Designing a nanobody against a polymerase nucleotidyl transferase domain

A tyrosine on a helix, with leucine and valine nearby, marks the site considered here on the polymerase nucleotidyl transferase domain-containing protein of Spirochaetes bacterium GWF1_51_8. Every structure and binding effect described below is computed, not measured.

Target sequence: MDKKTLISLGELKKRYLPEGFSIIGVFGSFARGQETEKSDIDILYEVDEKFLNKYTGLDAYVRLDKIRLEIRRSIHRNIDLVNKNSLRKSGKKNILSETVYVE

Starting nanobody: QVQLVESGGGLVQAGGSLRLSCAASGFTSDNYYTAWYRQAPGKEREWVAAIHQGDGETKYADSVKGRFTISRDNAKNTVYLQMNSLKPEDTAVYYCYVFQFRSYWGQGTQVTVSA

Residues are numbered sequentially along each chain, not by an antibody scheme. The target's tyrosine is Tyr61, in a helical region that includes Leu58, Val62, Asp65 and Arg68. Beside it, strands present Asp42 and Asp80. The binder covers the helical region with its three loops, CDR1 to CDR3, and part of its framework, while CDR3 also reaches the strands. Each round mutates the best design so far, called the template, and is judged against it.

Round 1. Binder Gln100, in CDR3, only grazes target Tyr61 and is changed to Gly. The predicted annotation for this mutation is affinity-reducing. Glycine makes no lasting contact, and binder Tyr37 loses its hydrogen bond to target Arg68, although other CDR3 residues pick up contacts with target Leu64, Asp65 and Leu87. Added loop flexibility may outweigh those gains. The template is unchanged.

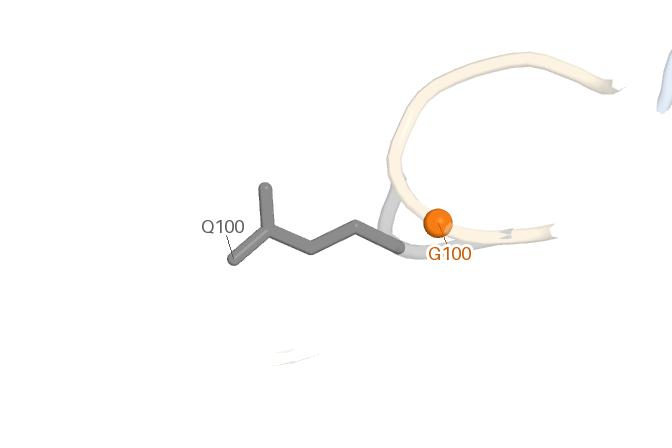
Gln100 to Gly, with no target residue near enough to draw; close-ups show old side chains in gray, new ones in orange and target residues in blue. Here and below, any dashes link polar atoms that lie close in one sampled model; the text follows the consensus of the predictions, so the two can differ.

Round 2. Two CDR3 mutations come together: Phe101 to Val and Ser103 to Asn. Phe101 rests against target Ser86, and Ser103 hydrogen bonds to target Asp80 through backbone and side chain. Introduced into the binder, the pair gives a predicted affinity that is severely compromised. The variant cannot be placed reliably on the target, and this round cannot say which mutation is responsible. Neither is kept.

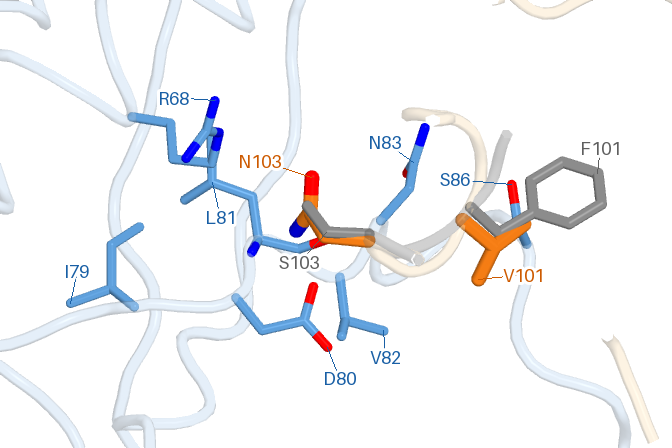
Phe101 to Val and Ser103 to Asn, overlaid on the template's pose near target Asp80, Asn83 and Ser86.

Round 3. In CDR1, Asn31 goes to Ile and Thr34 to Val. Asn31 hydrogen bonds to target Tyr61 through backbone and side chain, while Thr34 has no stable contact. Following these mutations, the binder is expected to bind far less tightly. Neither new residue engages the target, binder Tyr33 leaves target Val62, and binder Tyr97 leaves target Arg68. Losing the polar link to Tyr61 is a plausible cause, but Val34 may contribute. Both are discarded.

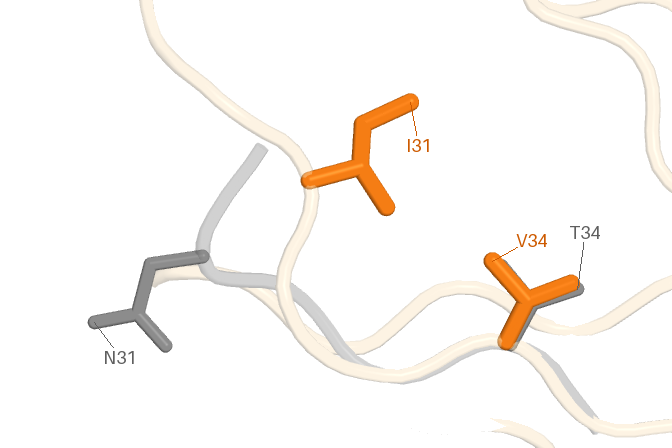
Asn31 to Ile and Thr34 to Val, with the old binder overlaid on the new pose and no target residue within drawing range.

Round 4. Glu57 of CDR2, which lies against target Leu58, is changed to Phe. When introduced into this binder, the mutation greatly impairs predicted binding. No dependable pose emerges. An aromatic ring might seem a natural partner for leucine, but there may be too little room for one. The template stands.

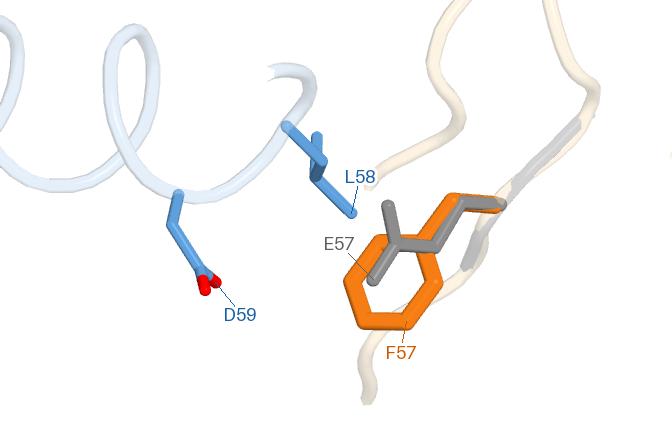
Glu57 to Phe, overlaid on the template's pose beside target Leu58 and Asp59.

Round 5. Ser103, the CDR3 residue bonded to target Asp80, is changed to Ile. Probably, on the prediction, this leaves the binder holding the target less tightly. Isoleucine keeps the backbone bond and touches target Arg68 and Asp80, while binder Phe99 reaches target Leu64. The side-chain hydrogen bond is gone, and a branched hydrocarbon likely fits poorly between charged residues. Serine stays.

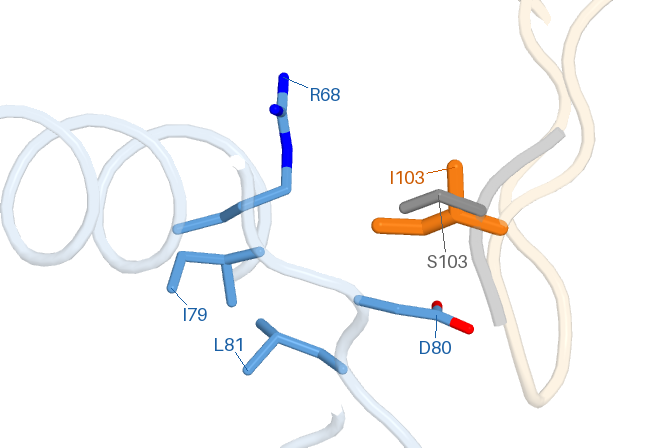
Ser103 to Ile, with target Arg68, Ile79, Asp80 and Leu81.

Round 6. Glu57 to Ser in CDR2 is combined with Phe101 to Val in CDR3. The old residues touch target Leu58 and Ser86, respectively. The predicted annotation for the pair is affinity-enhancing. Both contacts survive, Val101 adds a backbone-to-backbone hydrogen bond with target Asn83, and binder His52 now meets target Gly57. Smaller side chains may let both loops settle closer, though the credit cannot be divided. This variant becomes the template.

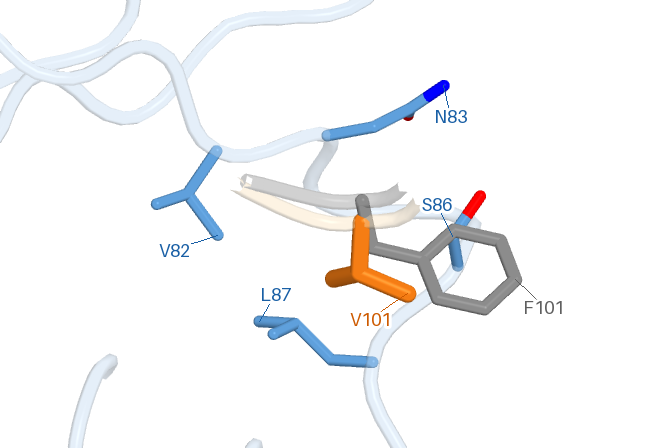
Phe101 to Val, with target Val82, Asn83, Ser86 and Leu87.

Round 7. Asn31, hydrogen bonded from CDR1 to target Tyr61, is changed to Met. Introduced into the binder, this mutation gives a modelled affinity that is compromised. Methionine merely brushes the tyrosine and forms no hydrogen bond. Together with round 3, this suggests that the position needs a polar group more than a hydrophobic one. Asparagine is retained.

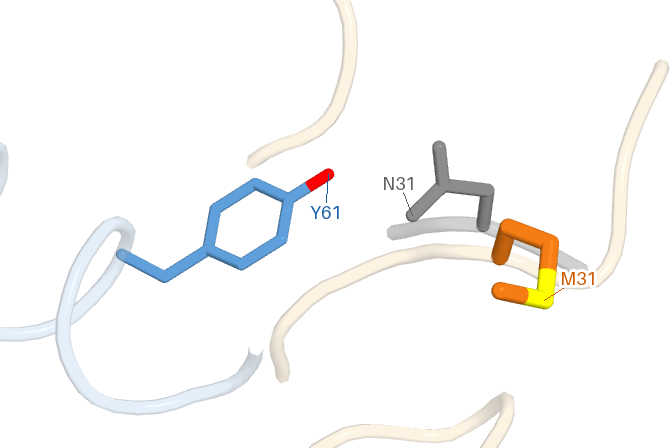
Asn31 to Met, beside target Tyr61.

Round 8. Thr28 to Pro in CDR1 accompanies Thr58 to Ser in CDR2. These threonines only skim target Arg88 and Leu58, respectively. Following the mutations, the binder is predicted to bind about as tightly as the template. Pro28 has no persistent contact, and Ser58 stays at the fringe of Leu58, so both positions appear peripheral. The pair is not carried forward.

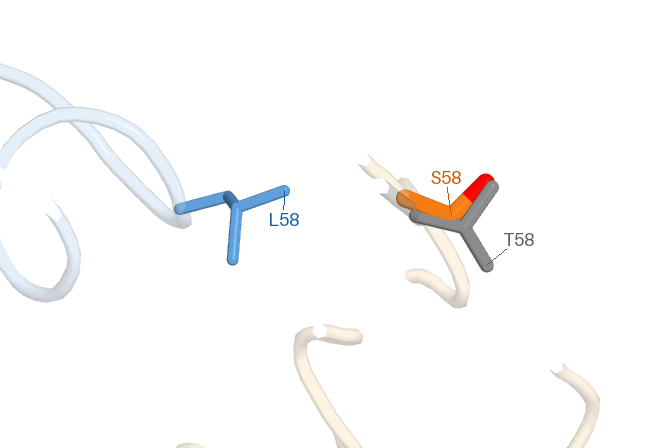
Thr58 to Ser, beside target Leu58.

Round 9. Tyr32 of CDR1, in glancing contact with target Tyr61, is changed to Arg. When introduced into this binder, the mutation improves computed binding. Arginine touches Tyr61 just as lightly, so the contacts do not explain the gain. Arg32 joins the template.

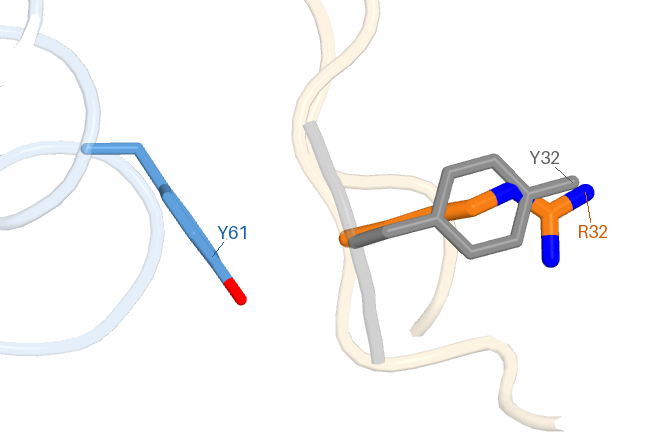
Tyr32 to Arg, beside target Tyr61.

Round 10. Ser103 to Asn is now tested alone, replacing the CDR3 hydroxyl that bonds to target Asp80. The prediction is that this probably leaves the binder far less tightly bound. No trustworthy pose is found. Since Val101 is already part of the template, Asn103 becomes the likelier cause of the round 2 result. Polarity alone seems insufficient here, and size or shape may matter more. The template keeps serine.

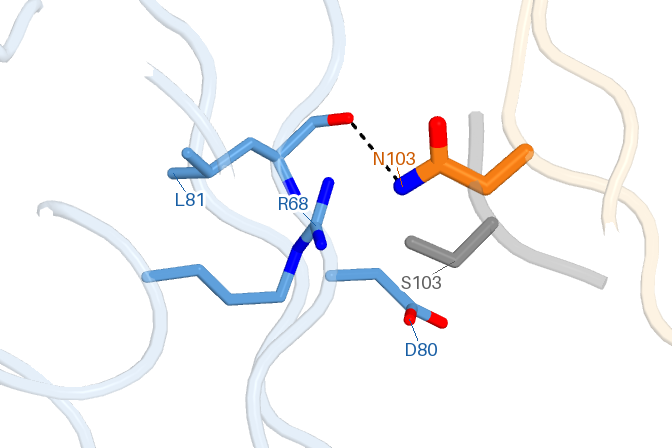
Ser103 to Asn, with target Arg68, Asp80 and Leu81.

Round 11. In CDR2, His52 goes to Trp and Ser57 to Val. His52 sits against target Gly57, Leu58 and Tyr61, and Ser57 against Leu58. The predicted annotation for these mutations is affinity-reducing. Leu58 and Tyr61 remain covered, but the Gly57 contact disappears, as do the hydrogen bonds from binder Asn31 to Tyr61. Extra bulk at either position may displace CDR1. Neither mutation is adopted.

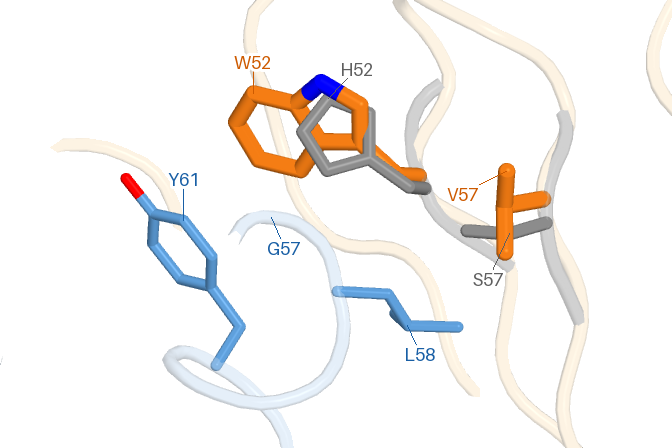
His52 to Trp and Ser57 to Val, with target Gly57, Leu58 and Tyr61.

Round 12. In CDR3, Arg102 goes to Lys and Ser103 to Gly. Arg102 forms salt bridges with target Asp42 and Asp80 and leans on target Val82, while Ser103 bonds to Asp80. Introduced together, the mutations give an expected affinity that is badly compromised. Lysine pairs only with Asp80, and glycine keeps only the backbone bond. Binder Tyr37 and Phe99 also lose target Leu69 and Tyr45, respectively. Arginine's broad guanidinium group likely spans the aspartates better, though glycine may also loosen the loop. The template is unchanged.

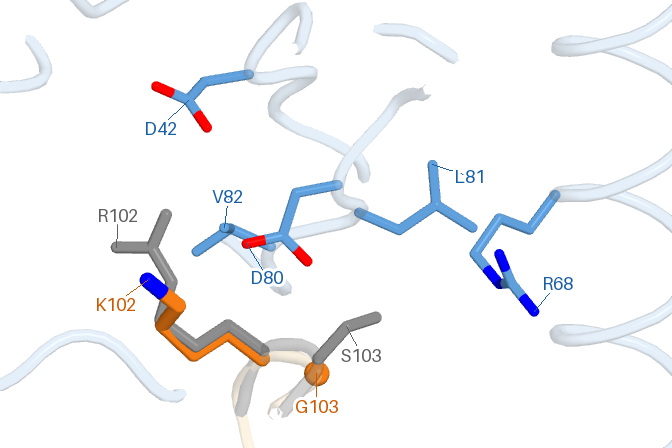
Arg102 to Lys and Ser103 to Gly, with target Asp42, Asp80 and Val82.

Round 13. Tyr97 of CDR3, which lies along target Arg68 and hydrogen bonds to it, is changed to Glu. Following this mutation, the binder is predicted to bind less tightly. Glutamate gains a salt bridge with Arg68 and a hydrogen bond to target Tyr61. However, binder Asn31 loses its bonds to Tyr61, and binder Tyr33 trades target Val62 for Gly57. The new charge pair apparently does not repay the lost ring and the rearrangement. Tyrosine stays.

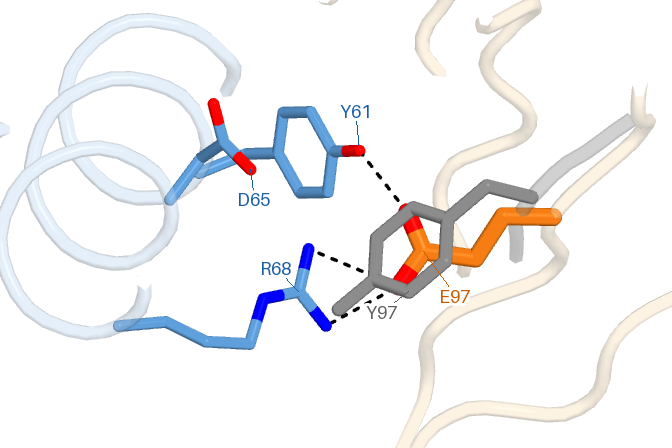
Tyr97 to Glu, with target Tyr61, Asp65 and Arg68.

Round 14. Binder Lys59, in CDR2, is changed to Gly. It forms a salt bridge with target Asp59 in the starting design, but in the present template it rests on target Leu58. When introduced into this binder, the mutation impairs modelled binding. Glycine scarcely reaches Leu58, suggesting that lysine's long hydrocarbon stem provides useful cover. Lysine is kept.

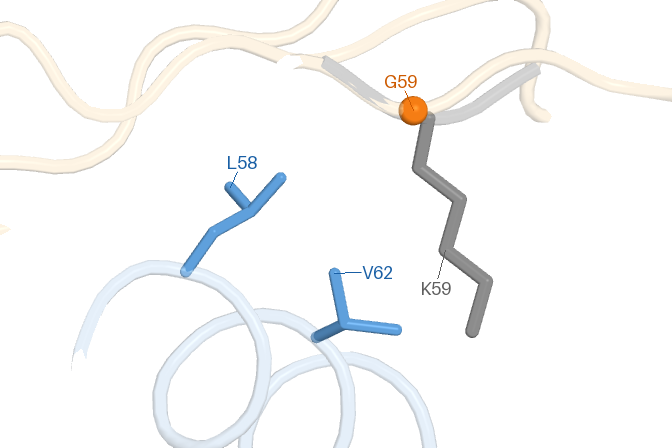
Lys59 to Gly, with target Leu58 and Val62.

Round 15. Ala50 of CDR2, only just in reach of target Leu58, is changed to Ile. Probably, by computation, this leaves the binder much less tightly bound. The complex cannot be modelled with confidence. A light contact need not mean spare room, and isoleucine may crowd the target or neighboring binder residues. Alanine remains.

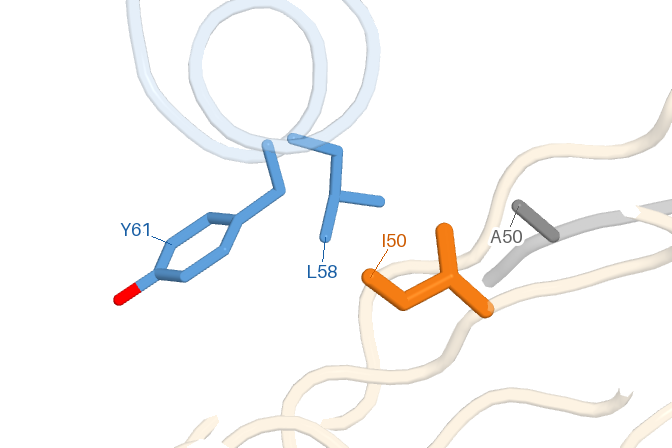
Ala50 to Ile, with target Leu58 and Tyr61.

Round 16. Tyr97, the CDR3 partner of target Arg68, is changed to Ile. The predicted annotation for this mutation is strongly affinity-reducing. No credible pose results. Glutamate could at least pair with the arginine, whereas isoleucine offers neither a polar group nor a flat ring, which may explain its larger penalty. The template stands.

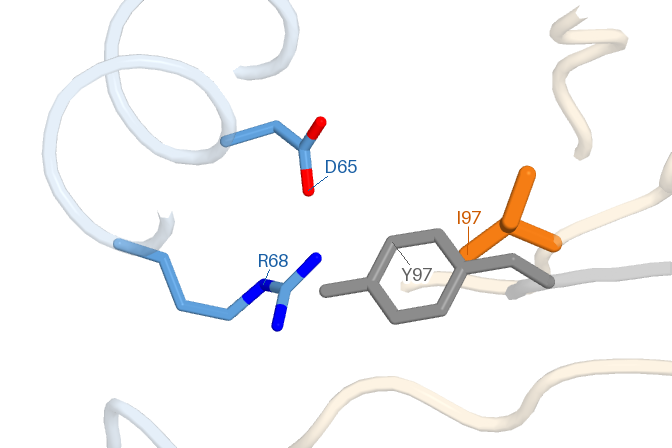
Tyr97 to Ile, with target Asp65 and Arg68.

Round 17. Phe99 of CDR3, nestled against target Tyr45, Tyr61 and Leu81, is changed to Met. Introduced into the binder, this mutation gives a predicted affinity that is improved. Methionine keeps Tyr61 and exchanges the other partners for target Leu64 and Asp65. Its flexible chain may follow the helix better than a rigid ring. Binder Ser103 loses its side-chain bond to target Asp80, so that bond appears dispensable. Met99 enters the template.

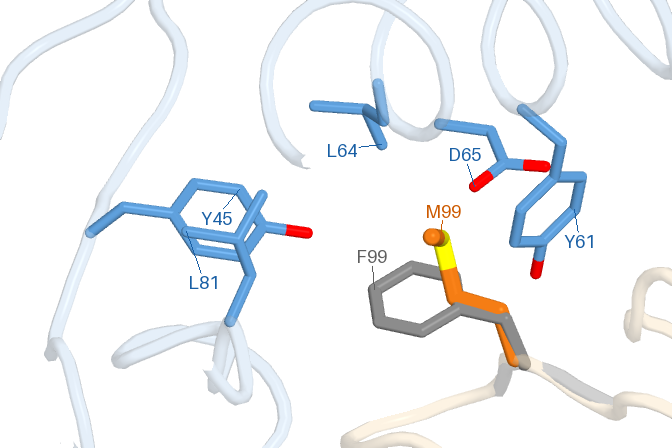
Phe99 to Met, with target Tyr45, Tyr61, Leu64, Asp65 and Leu81.

Round 18. In CDR3, Tyr97 goes to Phe and Ser103 to Lys. Tyr97 touches and hydrogen bonds to target Arg68, and the Ser103 backbone bonds to target Asp80. Following these mutations, the binder is expected to bind far less tightly. Phenylalanine still meets Arg68 but cannot hydrogen bond. Lysine gains a salt bridge with target Asp40 and a bond to the backbone of target Ile79, yet brings its positive charge near Arg68. Binder Met99 loses target Leu64, and Val101 loses its bond to target Asn83. The missing hydroxyl, charge repulsion or both may be responsible. Neither mutation is kept.

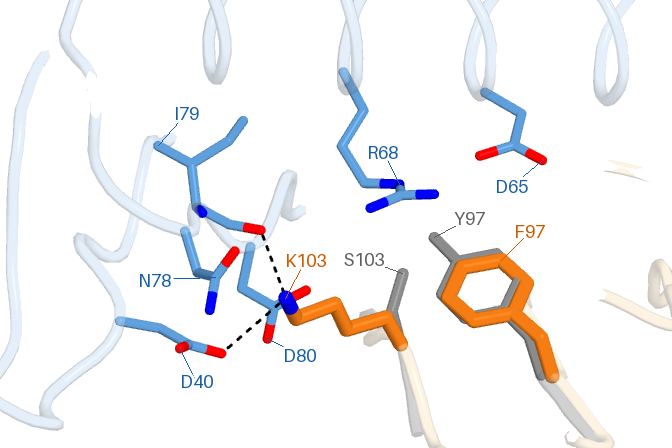
Tyr97 to Phe and Ser103 to Lys, with target Asp40, Arg68, Ile79 and Asp80.

The best design is the one from round 17, carrying Tyr32 to Arg, Glu57 to Ser, Phe99 to Met and Phe101 to Val. Its interface is modelled with confidence, and it is predicted to bind far better than the starting nanobody.

Final nanobody: QVQLVESGGGLVQAGGSLRLSCAASGFTSDNRYTAWYRQAPGKEREWVAAIHQGDGSTKYADSVKGRFTISRDNAKNTVYLQMNSLKPEDTAVYYCYVMQVRSYWGQGTQVTVSA

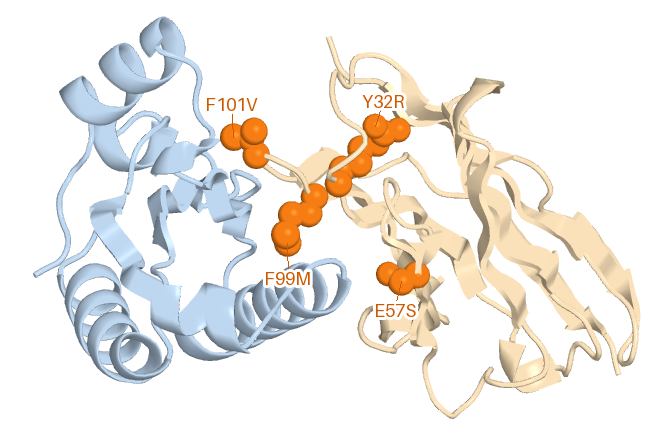
The final complex, with the target in pale blue, the binder in pale orange and side chains that differ from the start as orange spheres.

Around target Leu58 and Tyr61, the predictions favor a polar Asn31 for hydrogen bonding, a flexible, hydrophobic Met99, and cover from Tyr33, His52 and the long Lys59. Small residues suit binder positions 50 and 57. Arg32 is also favored, for no evident reason in the contacts. Target Arg68 is best served by binder Tyr97, which supplies both a ring and a hydroxyl. Framework Tyr37 bonds to target Asp65 and Arg68, and framework Glu44 pairs with target Arg73, though neither was varied.

Toward the target's strands, the predictions favor binder Arg102 spanning Asp42 and Asp80, with a small Ser103 whose backbone bonds to Asp80 and a compact Val101 whose backbone bonds to Asn83. Support for Val101, Ser57, His52 and Arg102 comes from paired mutations and is less certain. The predictions disfavor added bulk in CDR2 or at position 103, hydrophobic replacements for Asn31, glycine at positions 59 and 100, and new salt bridges that come at the cost of existing contacts.